# Mutating a nanobody against a citrate-binding protein-like target

The target is a citrate-binding protein-like sequence from Prunus, possibly a single domain of the protein.

Target sequence: MINGPDSQIINSSYLLQGYNYSSGVWEFEAYGYVPYGTSSVCIMQVFGASAPHATTLMLRVYNGSLMYYTGPVLVPNIYDKWFKLNVIHDVDAAKLKVFIDGSLKLEADGRGGTSHAFKCGVYAQHNDSFYMESRWKHIQVLRK

Starting nanobody, numbered sequentially along the chain: EVQLVESGGGLVQAGGSLRLSCVASGIIIELHNLAWYRQPPGNERDWVATIYRTKLTYADSVKGRFTVSRDNAKNTLYLQMNSLEPEDTATYYCWDEFLDIWGQGTLVTVSS

Folding the sequences together gives this model.
Amino acid sequence: MINGPDSQIINSSYLLQGYNYSSGVWEFEAYGYVPYGTSSVCIMQVFGASAPHATTLMLRVYNGSLMYYTGPVLVPNIYDKWFKLNVIHDVDAAKLKVFIDGSLKLEADGRGGTSHAFKCGVYAQHNDSFYMESRWKHIQVLRK
Amino acid sequence: EVQLVESGGGLVQAGGSLRLSCVASGIIIELHNLAWYRQPPGNERDWVATIYRTKLTYADSVKGRFTVSRDNAKNTLYLQMNSLEPEDTATYYCWDEFLDIWGQGTLVTVSS
């Protein structure tokens, strides 16, 4: 998905997938929203990596904290407010940057792979969540 | 609590076969990136095989001899090992890449 309409994703098991890319510098930009009660989920990822990894980036919510995988915490409480998310993936340099509301929160190394995609939604990390929702608007995937 | 429990290891003669199991609890195994690793005696853990959704990948040393698979109804990951060689002797572990969680391991010994 390069550009998408506003969406509400209420499902314990899937992420919406954007355009596949294999090289260059790409950016995911969207406004996200996670209502109180959604926890133990991945809400945004960069899919694709060298084995044994499946993903180059996961942004997860654990008890209101937005996290890179299981740490570090990027934002301590993101519940019940819209936030602007920008994720820049420089495939050839194997580098990622994550911005929340215009502030740089993470620089991470890439994990290789031959094909990548940006995905957002809800993707359960544990089976103990009763309710999982994320909302997304103004989704753009940009090639630089 | 998330747990991964391996079983099916044992002693087998060279050229034989074994099937290892990894039963998962606390996750929906179909949604996770799962791998088998092995640790030969006195060595580091080596990657063996990975399964994510429908994508399967294997280390060169086991390709053509080992098959990774999953039974979603039983929430179980499998490793079918054929044409076993003494070099396959190791403790085999399953690993959930998304959670960075390991099982306890199951020992496979291949005698000549």

Everything said here about structures and binding comes from computational prediction, not from measurement.

1. We begin in the nanobody's CDR3 with Phe98→Trp, and the predicted effect is strongly negative. Phe98 lies against the target's Ala54, Thr55, Met58 and Tyr123, and its backbone hydrogen-bonds to the target's Arg60. With tryptophan, the nanobody can no longer be placed reliably on the target. The larger indole ring may not fit the space that holds a phenyl ring.

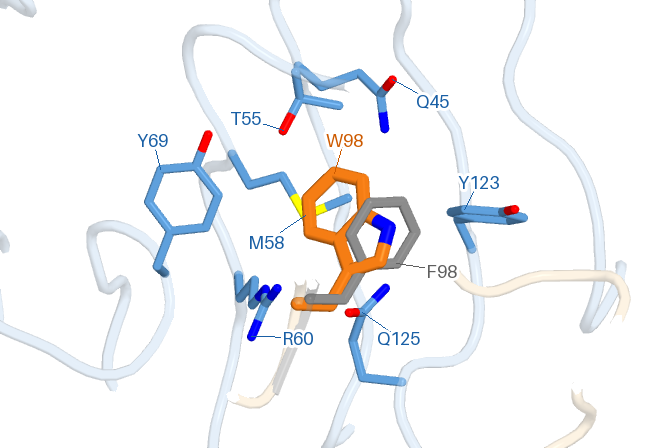
Phe98→Trp is overlaid on the earlier pose near the target's Thr55, Met58, Arg60 and Tyr123, with the old side chain gray, the new one orange and target residues blue. Throughout, dashed lines are the polar contacts of just the one model drawn; some don't hold up in repeat predictions, and the text doesn't count them.

2. Next comes Leu31→Asp in CDR1, with a predicted effect that is sharply negative. Leucine rests on the target's Tyr123 and hydrogen-bonds to it through the backbone, whereas the variant has no dependable binding geometry. A short, charged side chain is probably a poor partner for that aromatic ring.

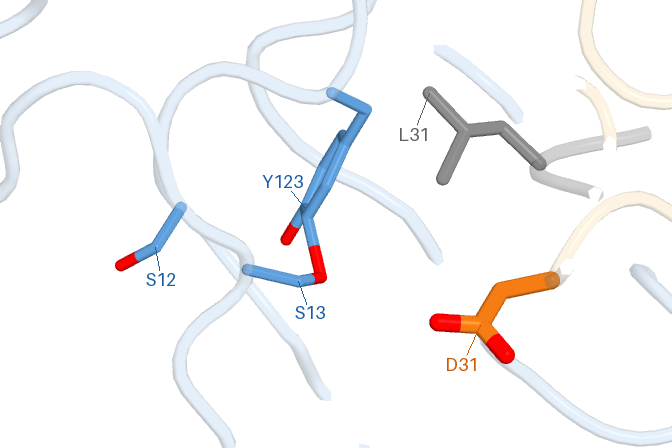
Leu31→Asp is shown with the target's Ser12, Ser13 and Tyr123.

3. At the same position, Leu31→Val has a negative predicted effect, though a milder one than aspartate. The pose is again uncertain. Valine is still hydrophobic, but it is shorter and branches next to the backbone, so it may fail to reach the target's Tyr123 as leucine does.

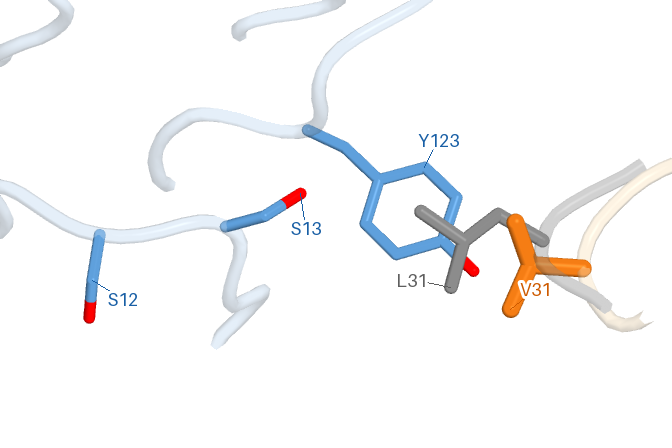
Leu31→Val appears beside the target's Ser12, Ser13 and Tyr123.

4. For Phe98→Tyr in CDR3, the predicted effect is large and negative. Adding just a hydroxyl to the ring that meets the target's Thr55 and Met58 leaves no trustworthy pose. Together with the tryptophan result, this suggests a snug site with little tolerance for extra bulk or a polar group.

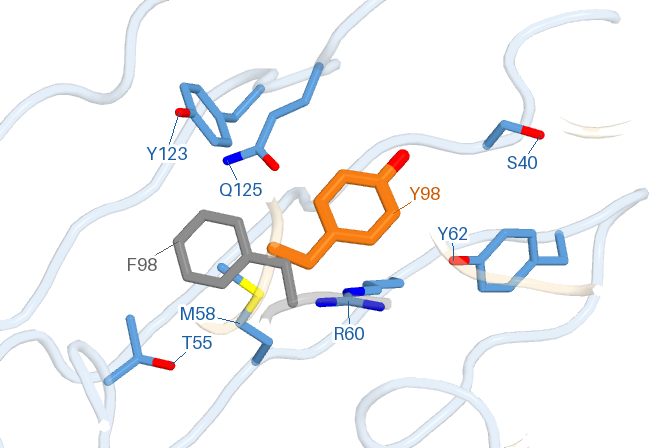
Phe98→Tyr is drawn among the target's Thr55, Met58, Arg60, Tyr62 and Tyr123.

5. One residue earlier in CDR3, Glu97→Asp has a positive predicted effect. Glutamate touches and hydrogen-bonds to the target's His53 and forms a salt bridge with its Arg111. Aspartate keeps the His53 contacts and, in this model, exchanges the salt bridge for a hydrogen bond to the backbone of the target's Ala54. The nanobody's Trp95 also comes to rest on His53. The shorter acid seems to fit this target loop more closely, and the variant becomes the best design so far.

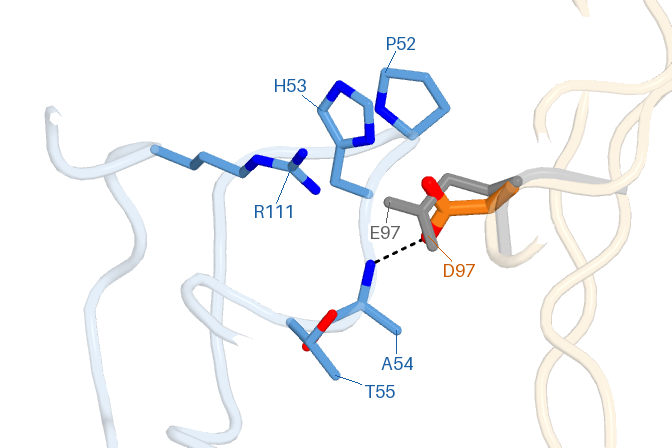
Glu97→Asp is shown with the target's Pro52, His53, Ala54, Thr55 and Arg111.

6. With Ile28→Lys in CDR1, the predicted effect is essentially neutral. Isoleucine only grazes the target's Asn127, and lysine hydrogen-bonds to that residue through a backbone atom. The new bond brings no clear benefit, so we keep isoleucine for the next step.

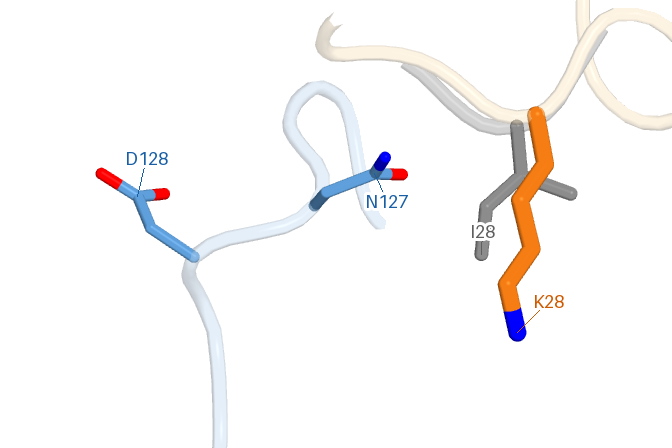
Ile28→Lys sits beside the target's Asn127 and Asp128.

7. The mutation Leu99→Val, in CDR3, gives a negative predicted effect. Leucine leans on the target's His126, while valine merely brushes Arg60, Gln125 and His126. The nanobody's Ile28 settles against the target's Asn127, but this apparently cannot make up for the looser fit at position 99.

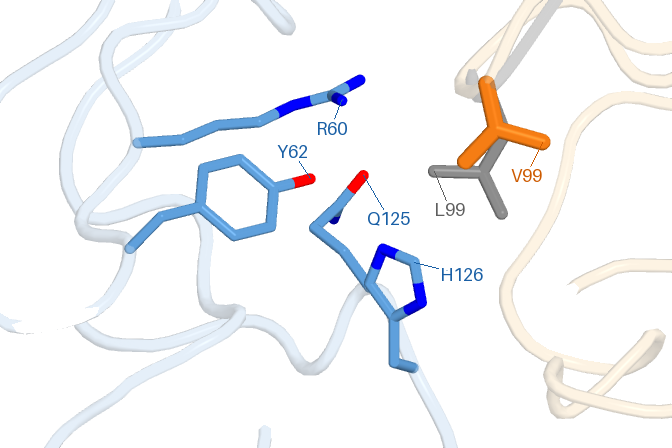
Leu99→Val is shown near the target's Arg60, Tyr62, Gln125 and His126.

8. Back in CDR1 we try Leu31→Gly, and the predicted effect is heavily negative, with no well-defined complex. Glycine has no side chain to lay on the target's Tyr123, and it may also loosen the loop. Since aspartate and valine fall short too, leucine's length and hydrophobicity both seem to matter.

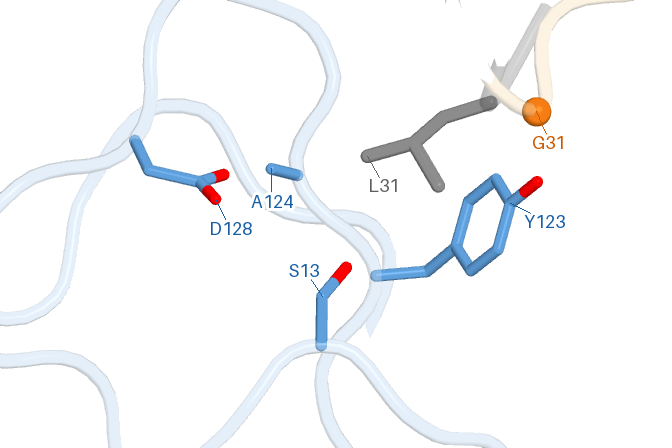
Leu31→Gly is overlaid on the earlier pose by the target's Ser13, Tyr123, Ala124 and Asp128.

9. This step combines Gly26→Tyr in CDR1 with Tyr52→Phe and Arg53→Pro in CDR2. Their joint predicted effect is strongly negative. Beforehand, the nanobody's Gly26 makes a backbone-to-backbone hydrogen bond with the target's Asn127, its Tyr52 lies on the target's Phe47 and Ala54, and its Arg53 skims the target's Tyr123. Afterwards the pose is unreliable. Replacing a glycine or introducing a proline could distort a loop, but we cannot single out one mutation.

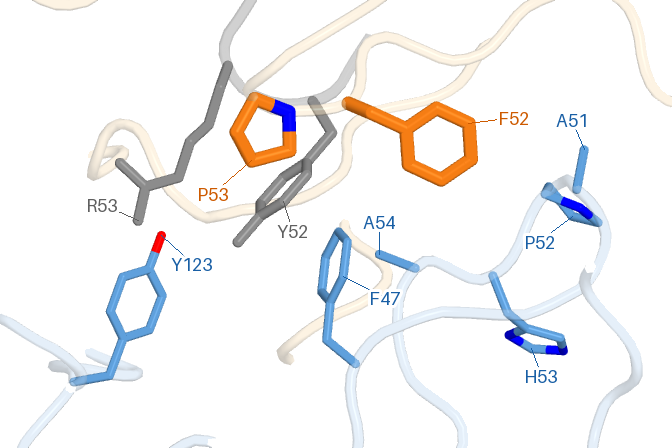
The nanobody's Tyr52→Phe and Arg53→Pro are overlaid on the earlier pose near the target's Phe47, Pro52, His53, Ala54 and Tyr123.

10. Asn33→Val, in CDR1, has a markedly negative predicted effect. Asparagine hydrogen-bonds to the backbone of the target's Pro52 and sits against its Ala54, and the variant finds no convincing pose. Valine's side chain cannot form hydrogen bonds, so it would plausibly leave that backbone group without a partner.

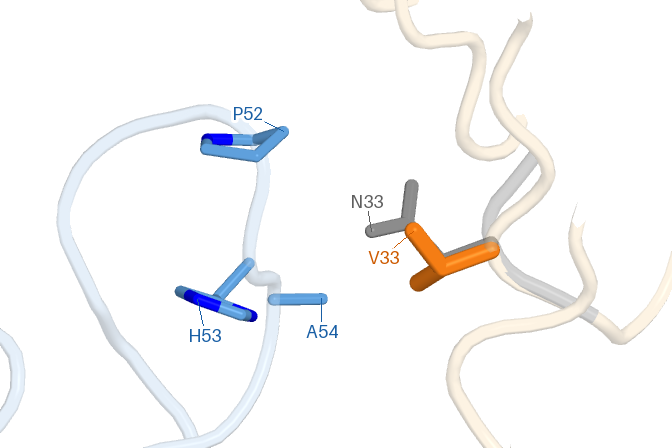
Asn33→Val is shown with the target's Pro52, His53 and Ala54.

11. We now take Leu31→Asn in CDR1 together with Asp97→Glu and Phe98→Tyr in CDR3. The predicted effect is deeply negative, and the placement becomes uncertain. These mutations alter the residues facing the target's Tyr123, His53 and Met58, respectively. Tyr98 was already damaging alone, and Glu97 undoes an earlier gain, so the share due to Asn31 is unknown.

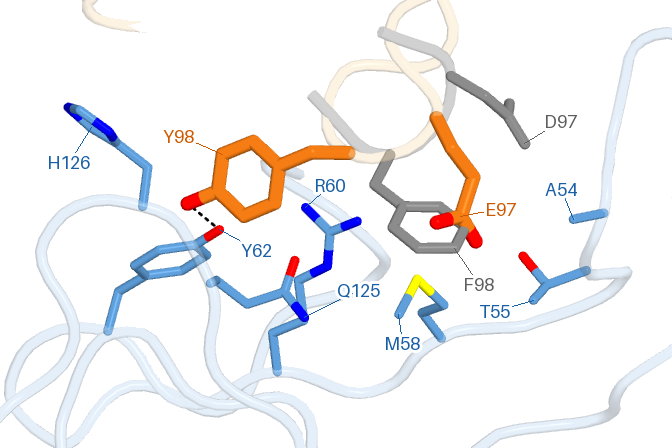
Phe98→Tyr and Asp97→Glu are drawn near the target's Ala54, Thr55, Met58, Arg60 and Tyr62.

12. For Leu99→Asp in CDR3, the predicted effect is positive. Where leucine simply rests on the target's His126, aspartate hydrogen-bonds to it, forms a salt bridge with Arg60 and touches Thr70. Elsewhere, the nanobody's Leu31 gains contact with the target's Ala124, while Gly26 loses its bond to the target's Asn127. Valine is also shorter than leucine and did worse, so the gain probably comes from offering an acid to a polar, basic patch. The best design so far now carries Asp97 and Asp99.

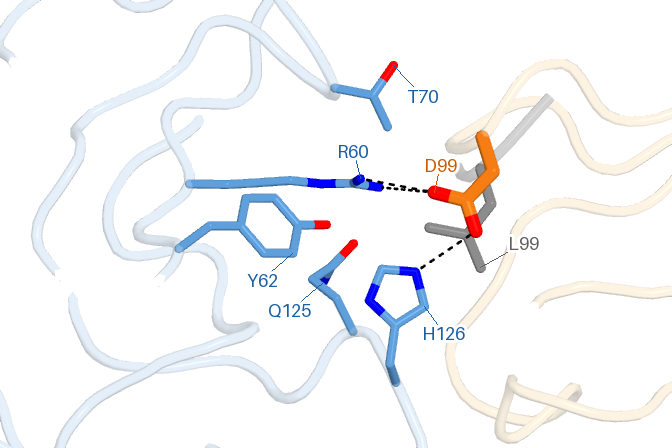
Leu99→Asp is shown among the target's Arg60, Tyr62, Thr70, Gln125 and His126.

13. Gly26→Thr in CDR1 produces a large negative predicted effect, and no pose can be assigned with confidence. At this stage the glycine has only glancing contact with the target's His126 and Asn127, so contacts do not explain the result. The loop may need a backbone shape that glycine adopts easily and threonine does not.

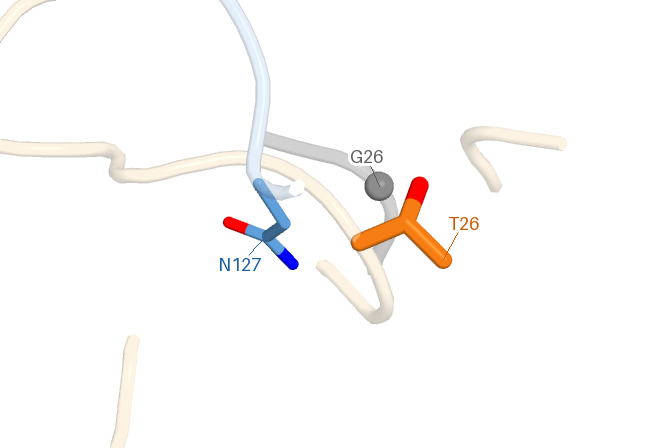
Gly26→Thr is overlaid on the earlier pose next to the target's Asn127.

14. Here Gly26→Lys, Tyr52→Met and Asp99→Trp change all three CDRs at once, and the predicted effect is severely negative. The variant has no reliable pose. It gives up the CDR1 glycine, the aromatic ring on the target's Phe47 and Ala54, and the acid paired with the target's Arg60 and His126. Any of these losses could contribute.

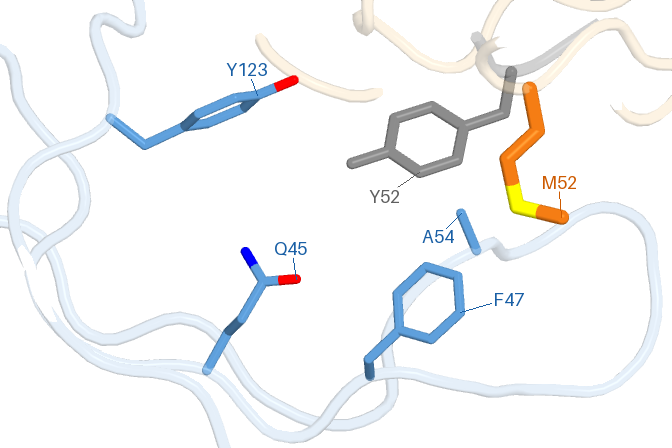
The nanobody's Tyr52→Met is overlaid on the earlier pose near the target's Gln45, Phe47, Ala54 and Tyr123.

15. Within CDR1 we combine Ile28→Lys, Glu30→Tyr and His32→Phe, for a predicted effect that is strongly positive. His32 touches the target's Gln125 and hydrogen-bonds to its backbone; phenylalanine gives up that bond but spreads across Ala124, Gln125 and His126. Lys28 hydrogen-bonds to the target's Asn127, where isoleucine only made contact. Position 30 has no consistent contact before or after.

The surroundings shift too. The nanobody's Val2 reaches the target's His126, Gly26 regains its bond to Asn127, and Leu31 moves from Ala124 to Gln125. Hydrogen bonds from the nanobody's Arg53 to the target's Tyr123, and from the Phe98 backbone to the target's Arg60, disappear. The broader coverage by Phe32 is an attractive explanation, especially as Lys28 alone was neutral in an earlier design, but no variant isolates it. All three mutations join the best design so far.

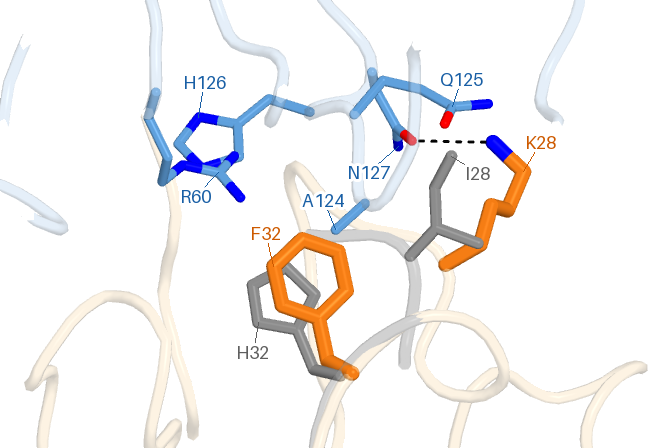
His32→Phe and Ile28→Lys are shown along the target's Ala124, Gln125, His126 and Asn127.

16. With Ile27→Thr in CDR1, the predicted effect is strongly negative. Threonine keeps isoleucine's contact with the target's His126 and adds a hydrogen bond to it. The nanobody's Asp96 also touches and bonds to His126, and the Phe98 backbone regains the target's Arg60. However, Gly26 and Lys28 both lose their bonds to the target's Asn127, and Leu31 leaves Gln125. Isoleucine may hold CDR1 in a shape that matters more than the new hydrogen bonds do.

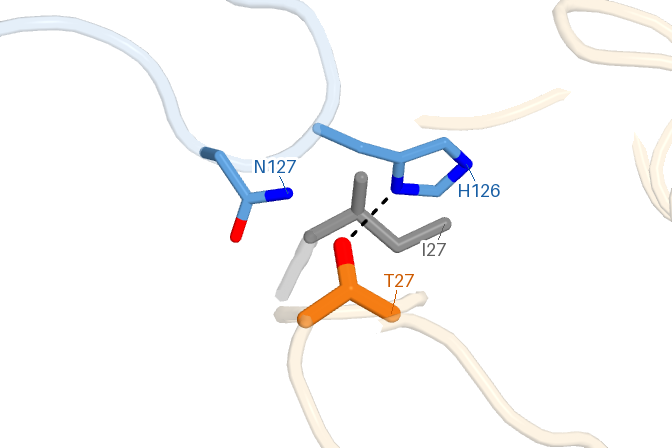
Ile27→Thr is drawn with the target's His126 and Asn127.

The best design overall comes from step 15 and carries Ile28→Lys, Glu30→Tyr, His32→Phe, Glu97→Asp and Leu99→Asp. Its interface is modelled with confidence, and its predicted binding is far better than that of the starting nanobody.

Final sequence: EVQLVESGGGLVQAGGSLRLSCVASGIKIYLFNLAWYRQPPGNERDWVATIYRTKLTYADSVKGRFTVSRDNAKNTLYLQMNSLEPEDTATYYCWDDFDDIWGQGTLVTVSS

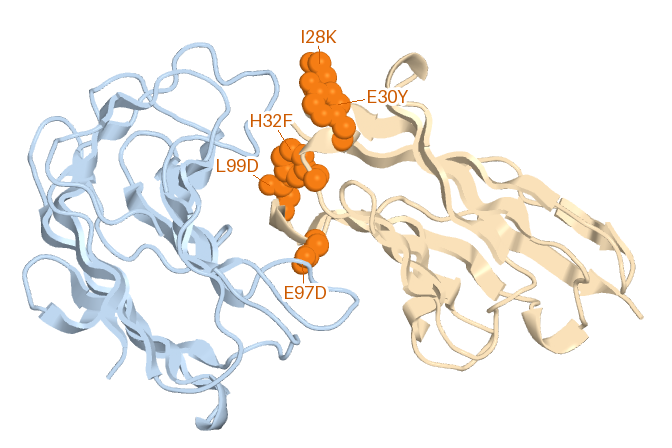
The whole final complex is shown with the target pale blue, the nanobody pale orange and the side chains that differ from the start as orange spheres.

So what does this target want? Around its Ala51–Thr55 loop, the predictions favor nanobody side chains that hydrogen-bond to the backbone: Asn33 to Pro52, and Asp97 to Ala54. In the final model Asp97 also engages the target's His53 and Arg111. The nanobody's Trp47, Tyr52, Thr57 and Trp95 pack around this loop, although none was tested alone. Position 98, reaching to the strand residue Met58, favors phenylalanine over tyrosine or tryptophan.

Along the target's Ala124–Asn127 loop, the predictions favor Gly26 with hydrophobic Ile27 and Leu31 in CDR1, and Phe32, Lys28 and Tyr30 as a set. Position 99 favors aspartate, which bonds to the target's His126 in the final model, although its earlier salt bridge to Arg60 is not seen there. The changes to avoid are replacing Gly26, making positions 27 or 31 smaller or polar, removing the amide at 33, enlarging the ring at 98, and putting valine at 99.